# Substitutions across an antibody interface with Maturase K

The target is Maturase K from Bacillaceae, and the sequence used here may be just one domain of it. The site combines an extended loop, rich in aromatic and aliphatic side chains, with adjoining helices and a stretch near the N terminus.

Target sequence: MSLQELSRFDVLQSQFKVDDLGIPPEKQKILDRLFHFLYEYTDLLYLSFIREEVLVQYLQYHAKNHFRILSFSEVVKDLKFFIWFLKNKKEINCVIDLDFSLLHINLWKEL

Starting antibody Fv: VH: QVQLVQSGAEVKKPGASVKVSCKAFGYTFTDFGIHWVRQAPGQGLEWVGWINTNSGFTNYAQKFQGRVTMTRDTSISTAYMELSRLRSDDTAVYYCARRGDYGEGFGIWGQGTMVTVSS VL: DIQMTQSPSSVSASVGDRVTIACRASESVNSFLNWYQQRPGKAPQLLIYAASNLQSGVPSRFSGSGSGTDFTLTINSLQPEDFATYYCQQFYRYPWTFGGGTKLEIK

Structure prediction before any mutation:
């Protein structure tokens, strides 16, 4: 099947659908939030090209949300699980070194 | 075949604005963002910014913030870049580009639009 | 902004030569580095994406290597059509930035 026959939505979403990976329902919600953010606010097609800046942008997105539906600790939990998921379930060798204490002080509290 | 076709060359005076169009063919327009890259005569390449063609979200290089606006019309598969308060050093070929199928590299480029700003 | 420095700015070479072009980033960009070829009067064309991946349709004499801050484009057995300007480009952090270019000229 050629990539021209699948939408970006389908290609990106399929990388989050991992039938035999044993992801609990509450962790699946984290993956759903990350998928929708990546789809709407990035040009990403493949998770192997995730960059540290994109993860910071996810935090910024939630910091700027009028209702702040997720707390800082919940956003950090999302990102830590996603980084674990990339490494352990998708075997994506990405170098991500986020300092959440600095992000809390310098970004989250300033927004 | 996948291609991007840009509007024709423009000659402008300092202080004016220019709007360059980029029409997509051969793929689902909303599946890929459109990036804009410029090249002054005899010079290298400079990224201007990009637009997510599905959501309309934009990100601009800081040096263009406040002077550039990127939009799209999904009904005609066309992206636009408007640059205001033109200066002579904005004289350049402006390219639109789309990433390739497998990575973030720009695998698809428009033919370029020469914008000349002279008094 | 991440500064991309290419060297040399120009190189003279003969058909059949092996040519290497260096690109250095002012800070780590991991492997998020692309290489482009630009012939006079034409749009750039993608050669290598993500440091070492050959774009579809690009001859195997082109290769890329490196990670972090130091990257190399290698052209083995230079052909007449390879005389062009070459640019590296990082896509690790906005704004995405290009190197100043390396002009490859016939000797």
């Amino acid at each position: 099947m050629s990539l021209q026959e699948l939408s970006r939505f389908d290609v990106l979403q399929s990388q989050f659908k991992v039938d035999d990976l044993g992801i609990p329902p509450e962790k699946q919600k984290i993956l759903d939030r990350l998928f929708h953010f990546l789809y709407e606010y990035t040009d990403l097609l493949y998770l192997s090209f995730i960059r540290e800046e994109v993860l910071v942008q996810y935090l910024q997105y939630h910091a700027k949300n009028h209702f702040r539906i997720l707390s800082f600790s919940e956003v950090v939990k999302d990102l830590k699980f996603f980084i674990w998921f990339l490494k352990n379930k998708k075997e994506i060798n990405c170098v991500i070194d986020l300092d959440f204490s600095l992000l809390h002080i310098n970004l989250w509290k300033e927004l | 075949q996948v291609q991007l076709v840009q509007s024709g060359a423009e000659v402008k005076k300092p202080g004016a604005s220019v709007k360059v169009s980029c029409k997509a063919f051969g793929y689902t327009f909303t599946d890929f963002g459109i990036h804009w890259v410029r090249q002054a005569p005899g010079q290298g390449l400079e990224w201007v910014g990009w637009i997510n063609t599905n959501s309309g979200f934009t990100n601009y290089a800081q040096k263009f913030q406040g002077r550039v606006t990127m939009t799209r019309d999904t009904s005609i598969s066309t992206a636009y870049m408007e640059l205001s308060r033109l200066r002579s050093d904005d004289t350049a070929v402006y390219y639109c580009a789309r990433r390739g199928d497998y990575g973030e590299g720009f695998g698809i480029w428009g033919q370029g639009t020469m914008v000349t700003v002279s008094s | 902004d991440i500064q991309m420095t290419q060297s040399p700015s120009s190189v003279s070479a003969s058909v059949g030569d092996r040519v290497t072009i260096a690109c250095r980033a002012s800070e780590s960009v991991n492997s998020f580095l692309n290489w482009y070829q630009q012939r006079p009067g034409k749009a750039p064309q993608l050669l290598i994406y993500a440091a070492s991946n050959l774009q579809s349709g690009v001859p195997s004499r082109f290769s890329g290597s490196g990670s972090g801050t130091d990257f190399t484009l290698t052209i083995n057995s230079l052909q007449p059509e390879d005389f062009a300007t070459y640019y590296c480009q990082q896509f690790y952090r906005y704004p995405w930035t290009f190197g100043g270019g390396t002009k490859l000229e016939i000797k």

All structures and binding outcomes here are computed, and none has been measured. Numbering is sequential along each chain. Antibody residues are marked heavy or light, and unmarked residues are the target's. Each mutant is made from, and compared with, the baseline, meaning the best design so far.

## The CDR3 loops and the target's central loop

The first mutant, heavy R99F, replaces a CDR-H3 arginine lying against target D43 and L45. It is predicted to diminish binding. The phenylalanine still meets D43 but loses L45, while heavy D31 loses its hydrogen bond to the R8 backbone and light Y49 leaves F49. A positive side chain probably suits the neighbourhood of an aspartate better than a nonpolar ring does.

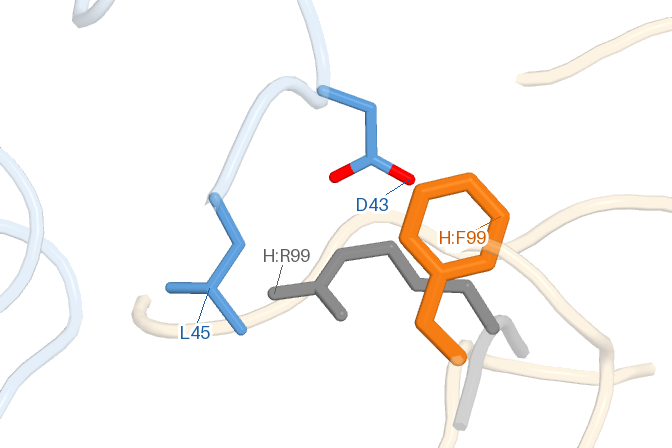
Heavy R99F near D43 and L45, with the old side chain gray, the new one orange and target residues blue. These views use one predicted model apiece and draw its polar contacts as dashes; the description keeps to bonds found in a majority of the models.

Light F91Y/Y92F moves a hydroxyl between two CDR-L3 neighbours. Both original residues hydrogen-bond to R51 through their backbones, and light F91 also rests against F49. The pair is predicted to be strongly deleterious. No reliable binding arrangement emerges, and the effects of the two substitutions cannot be separated.

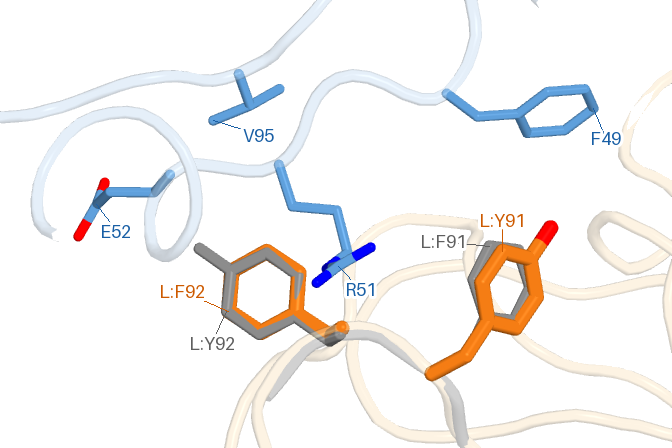
Light F91Y/Y92F superimposed on the baseline pose, with target F49, R51, E52 and V95.

Light Y92R changes only the second of those residues, whose backbone bonds to R51. This is predicted to diminish binding sharply, and the antibody can no longer be placed with confidence. Positive charge so near target R51 may be the trouble.

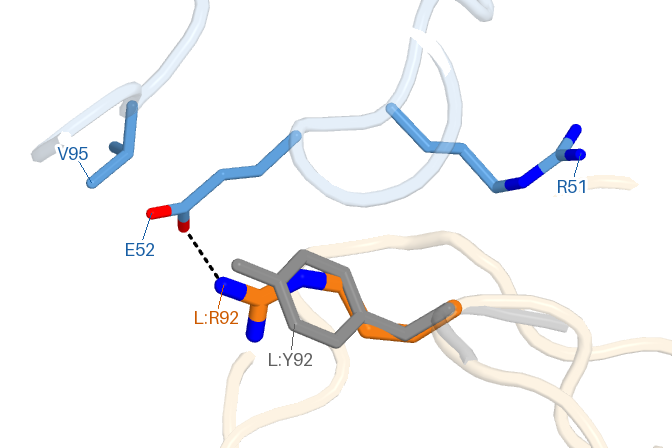
Light Y92R beside target R51, E52 and V95.

Heavy E104 in CDR-H3 lies against F49, and heavy E104F makes it aromatic too. The substitution is predicted to be very harmful. There is no dependable complex to inspect, but the glutamate may supply polar interactions that a ring cannot.

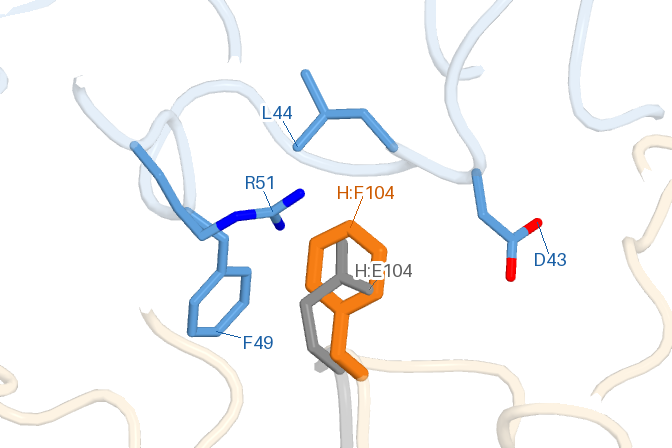
Heavy E104F with target D43, L44, F49 and R51.

## The heavy chain along target residues 39 to 46

Heavy N52R replaces a CDR-H2 asparagine that hydrogen-bonds to the backbone of Y39, E40 and T42. It is predicted to be severely deleterious, leaving the docking uncertain. A compact amide can both donate and accept hydrogen bonds at close range, a geometry that arginine probably cannot reproduce.

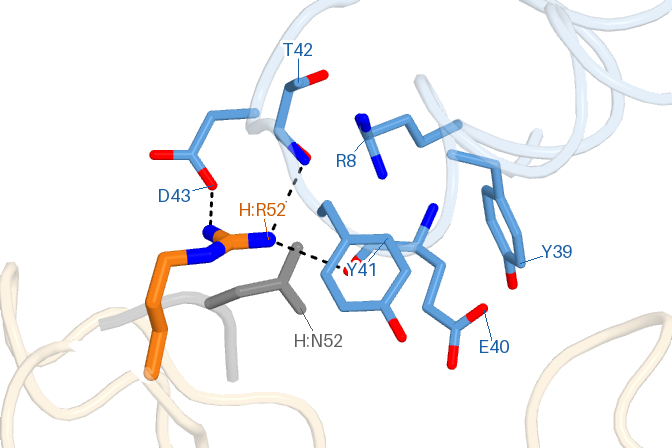
Heavy N52R with target R8 and the stretch from Y39 to D43.

Nearby, heavy S55R alters a serine that touches E40 and bonds to its backbone. The mutant is predicted to diminish binding greatly and yields no convincing pose. Although arginine could in principle pair with the glutamate, a short side chain that fits against the main chain seems to matter more.

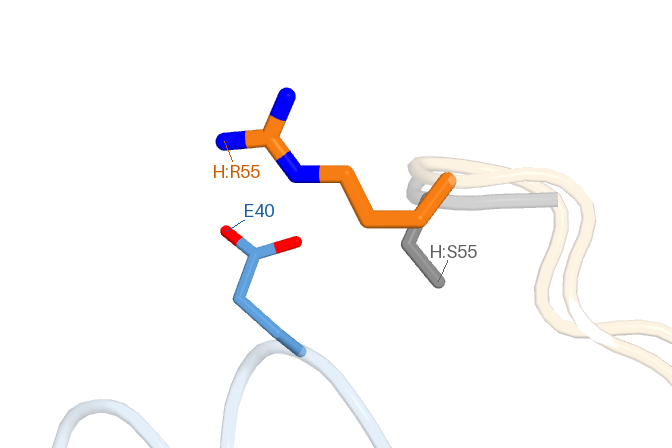
Heavy S55R overlaid on the baseline pose beside target E40.

Heavy R99S/G103R removes the arginine contacting D43 and L45 and introduces one at a glycine that grazes F49. The combination is predicted to be highly harmful. No trustworthy complex results. Losing the arginine could contribute, as heavy R99F suggests, and so could losing the glycine's flexibility.

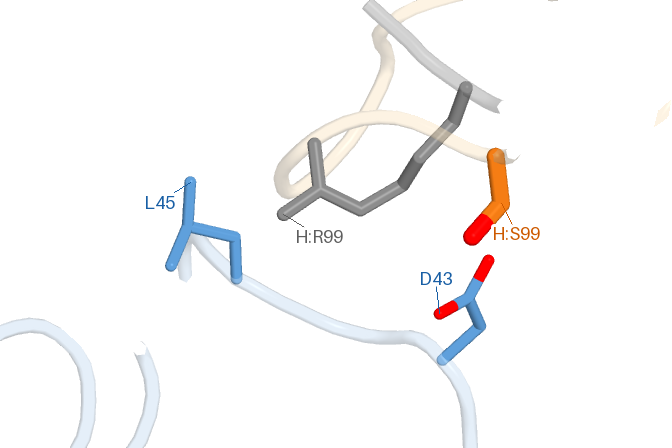
Heavy R99S placed on the baseline pose, with target D43 and L45.

Heavy F32H/Y102E changes a CDR-H1 phenylalanine in marginal contact with D43 and a CDR-H3 tyrosine lying against target L3 and Y46. Together they are predicted to boost binding, and this mutant becomes the baseline. The histidine still only brushes D43, and the glutamate keeps just a slight contact with Y46. The backbone of heavy D101 gains a hydrogen bond to Y46, while heavy D31 loses its bond to R8 and heavy R99 its packing against D43. CDR-H3 may settle more favorably, but neither substitution can take the credit alone.

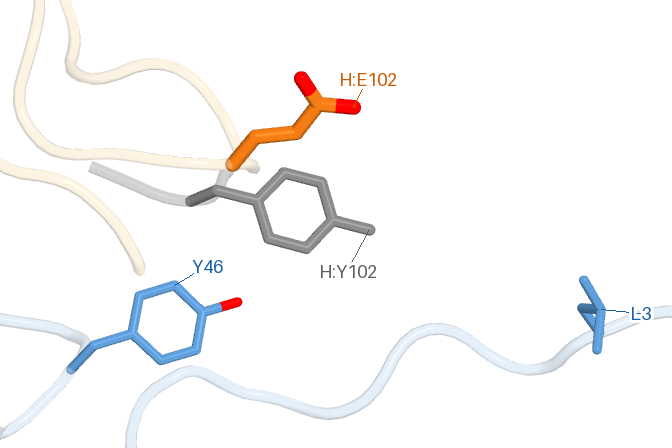
Heavy Y102E with target L3 and Y46.

On this new baseline, heavy W50R replaces the CDR-H2 tryptophan spanning Y41, T42 and D43. It is predicted to be markedly deleterious, with no well-defined binding mode. The broad indole likely provides a platform that arginine cannot, despite the acidic D43 nearby.

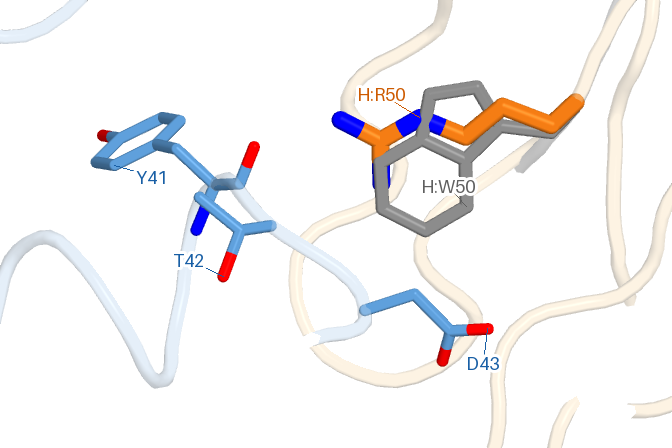
Heavy W50R superimposed on the baseline pose against target Y41, T42 and D43.

## The CDR1 loops and their neighbours

The next mutant combines heavy D31S, at an aspartate touching S7 and R8, with light F91T, at the residue that contacts F49 and bonds to R51 through its backbone. It is predicted to diminish binding substantially. The pose is unresolved, so the cause could be the lost charge near R8, the lost ring against F49, or both.

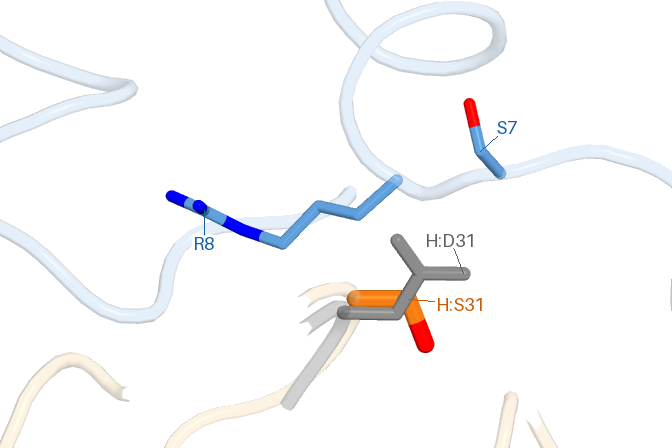
Heavy D31S beside target S7 and R8.

Heavy G33N adds a side chain to a glycine whose backbone bonds to D43. The change is predicted to be roughly neutral and is not kept. The asparagine hydrogen-bonds to D43, heavy H35 and H32 gain contacts with D43 and S7 respectively, and heavy D31 trades packing against R8 for a bond between backbones. These gains may be offset by lost bonds from heavy N52 to T42 and heavy N54 to E40.

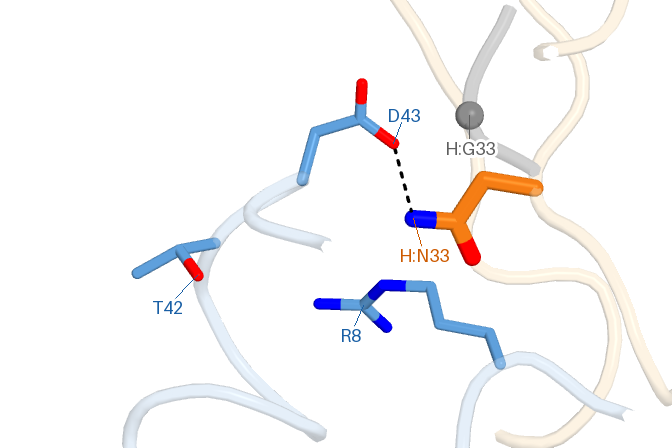
Heavy G33N among target R8, T42 and D43.

Heavy G33I/light Y94W changes that same glycine by D43, along with a tyrosine that holds E53 through packing and a backbone hydrogen bond. This pair is predicted to be harmless but of no clear help, so the baseline stands. The isoleucine touches R8 and D43, and the tryptophan reaches D43 while retaining E53. Heavy S55 gains a bond to E40, but heavy N52 and N54 lose the same bonds as before. Again, contacts seem to be traded with little net gain.

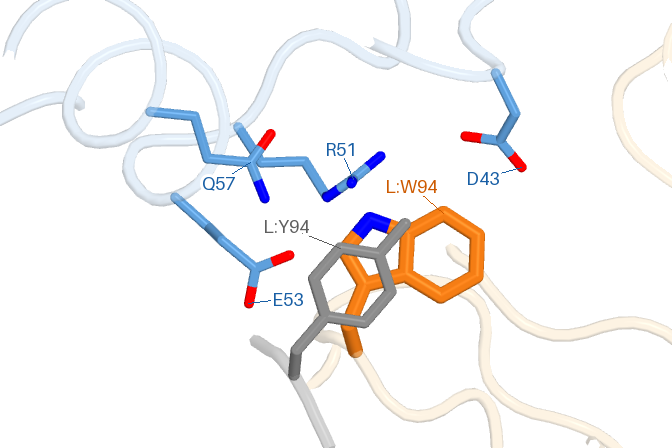
Light Y94W with target D43, R51, E53 and Q57.

Light N30R lengthens a CDR-L1 residue that, in this baseline, only skims V95. It is predicted to be essentially neutral and is left behind. The arginine reaches C94, but this peripheral contact apparently adds little.

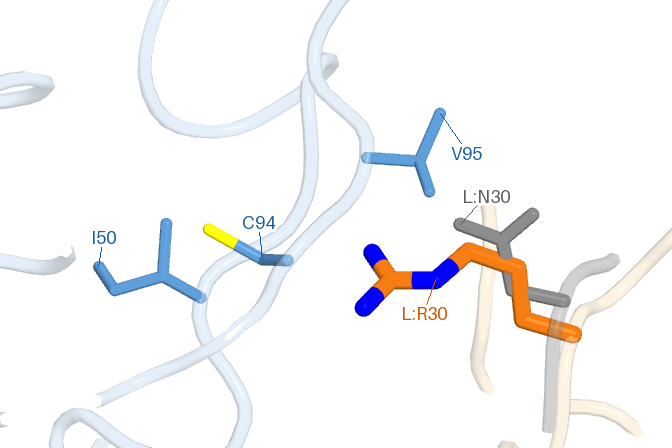
Light N30R near target I50, C94 and V95.

## CDR-H2 and the edges of the site

Heavy N52I/F57M replaces the asparagine bonded to the Y39, E40 and T42 backbone and the phenylalanine resting against Y41. The mutant is predicted to be very harmful. The antibody adopts a different pose, with the isoleucine against Y41 and the methionine against T42 and D43. An isoleucine side chain cannot hydrogen-bond, so the missing amide is a plausible cause, as with heavy N52R, though the methionine may contribute.

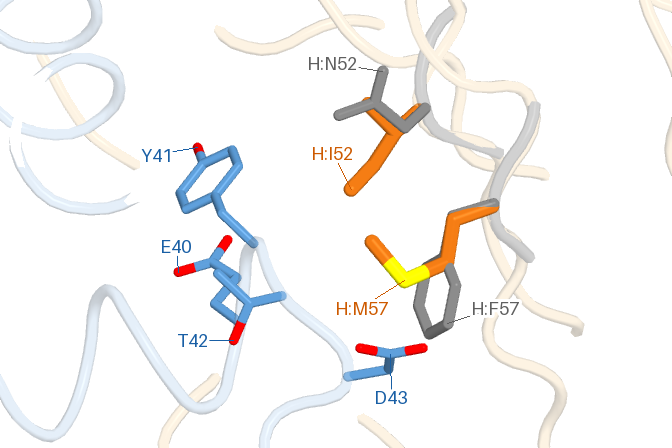
Heavy N52I/F57M with target E40 through D43, the earlier antibody overlaid on the new pose.

Heavy E102W/light R93H alters a glutamate that hardly reaches Y46 and an arginine lying against E53. These substitutions are predicted to diminish binding steeply. The tryptophan contacts target L6, while the histidine only grazes R51 and E53. Backbone hydrogen bonds from heavy D101 to Y46 and from light F91 to R51 disappear, suggesting a looser fit on both chains.

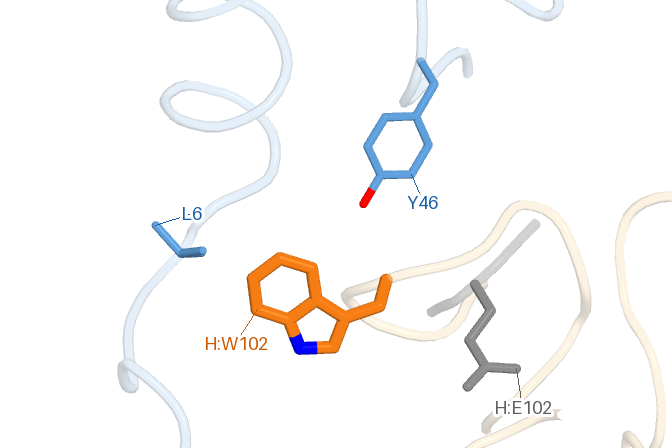
Heavy E102W with target L6 and Y46.

Light N30S shortens the asparagine at the fringe of V95. It is predicted to leave binding about unchanged and is not adopted. The serine makes no lasting contact, although light W96 now meets R51. With arginine and serine both tolerated, this position probably contributes little.

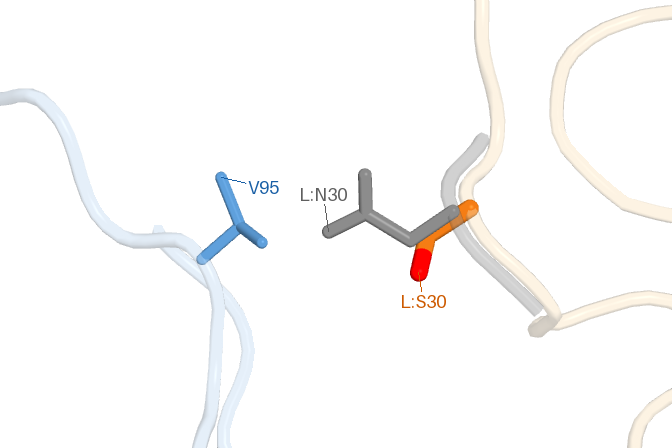
Light N30S beside target V95.

Heavy D101L replaces a CDR-H3 aspartate whose backbone bonds to Y46 and whose carboxylate lies near E5. The substitution is predicted to be beneficial and joins the baseline. Leucine keeps the backbone bond, and heavy D31 gains hydrogen bonds to Y39 and to the backbone of R8 and F9. Relief of repulsion between two acids is the likely explanation, since the leucine shows no new packing of its own.

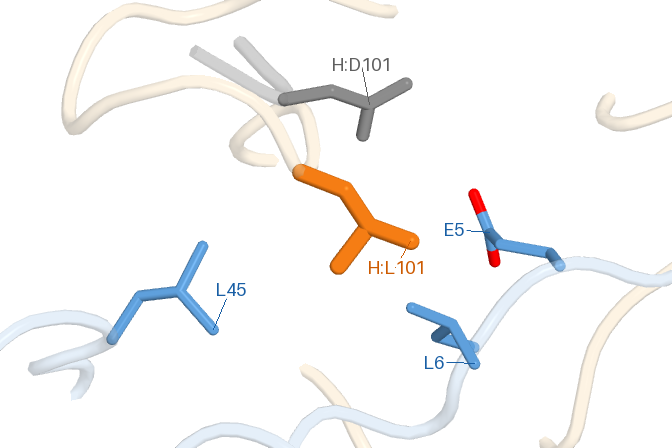
Heavy D101L near target E5, L6 and L45.

Heavy N54R puts a positive charge in place of an asparagine hydrogen-bonded to E40. Its effect is predicted to be about neutral, and the asparagine stays. The arginine lies along Y39 and E40 without forming a salt bridge, and heavy S55 picks up Y41. The added packing may simply compensate for the lost bond.

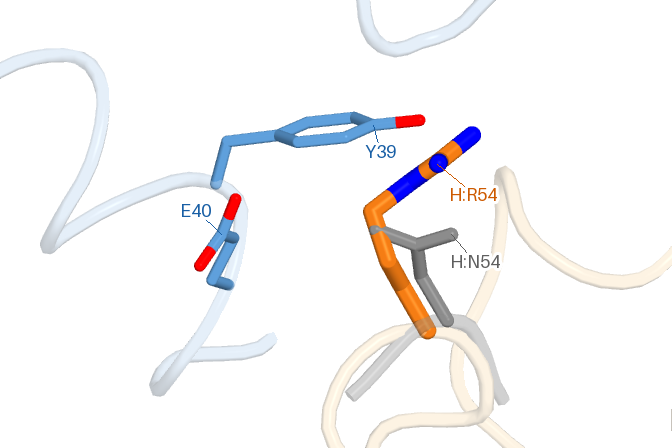
Heavy N54R with target Y39 and E40.

## The interface as a whole

The best design carries heavy F32H/D101L/Y102E with an unchanged light chain. Together these are predicted to boost binding greatly over the start, although the modelled interface is only moderately confident.

Final sequence: VH: QVQLVQSGAEVKKPGASVKVSCKAFGYTFTDHGIHWVRQAPGQGLEWVGWINTNSGFTNYAQKFQGRVTMTRDTSISTAYMELSRLRSDDTAVYYCARRGLEGEGFGIWGQGTMVTVSS VL: DIQMTQSPSSVSASVGDRVTIACRASESVNSFLNWYQQRPGKAPQLLIYAASNLQSGVPSRFSGSGSGTDFTLTINSLQPEDFATYYCQQFYRYPWTFGGGTKLEIK

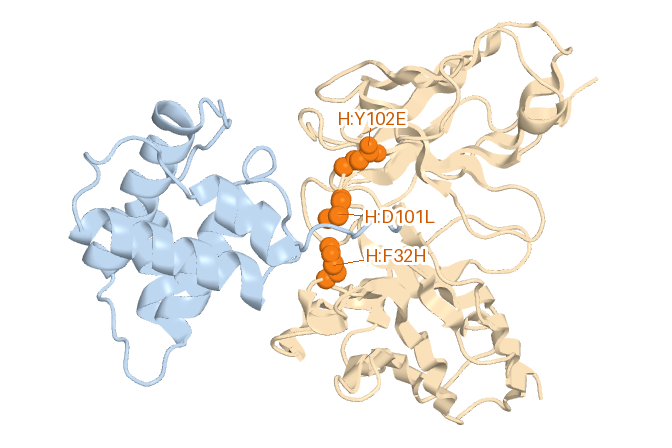
The final complex, with the target pale blue, the antibody pale orange and the heavy F32H/D101L/Y102E side chains as orange spheres.

The predictions favor a binder that follows the target from Y39 to E53. At one end, they favor short polar side chains at heavy N52 and S55 to bond with exposed backbone, and aromatics at heavy W50 and F57 to cover Y41. Target D43 suits a positive partner and hydrogen bonds: in the final model it forms a salt bridge with heavy R99 and bonds to heavy H35 and the heavy G33 backbone.

Further along, heavy E104 bonds to the L45 and Y46 backbone and joins the rings of light F32 and F91 around F49, while the CDR-L3 backbone holds R51 and E53. Near the target's N terminus, the models favor keeping heavy D31 by R8 and an uncharged residue at heavy position 101, near E5.

Heavy positions 33 and 54 and light positions 30 and 94 tolerate the substitutions tried, without clear predicted gain. The predictions argue against arginine at heavy 50, 52 or 55 or light 92, and against phenylalanine in place of the charged heavy R99 or E104. A nearby target acid is not sufficient reason to add an arginine, and a residue that bonds through its backbone is not necessarily free to change.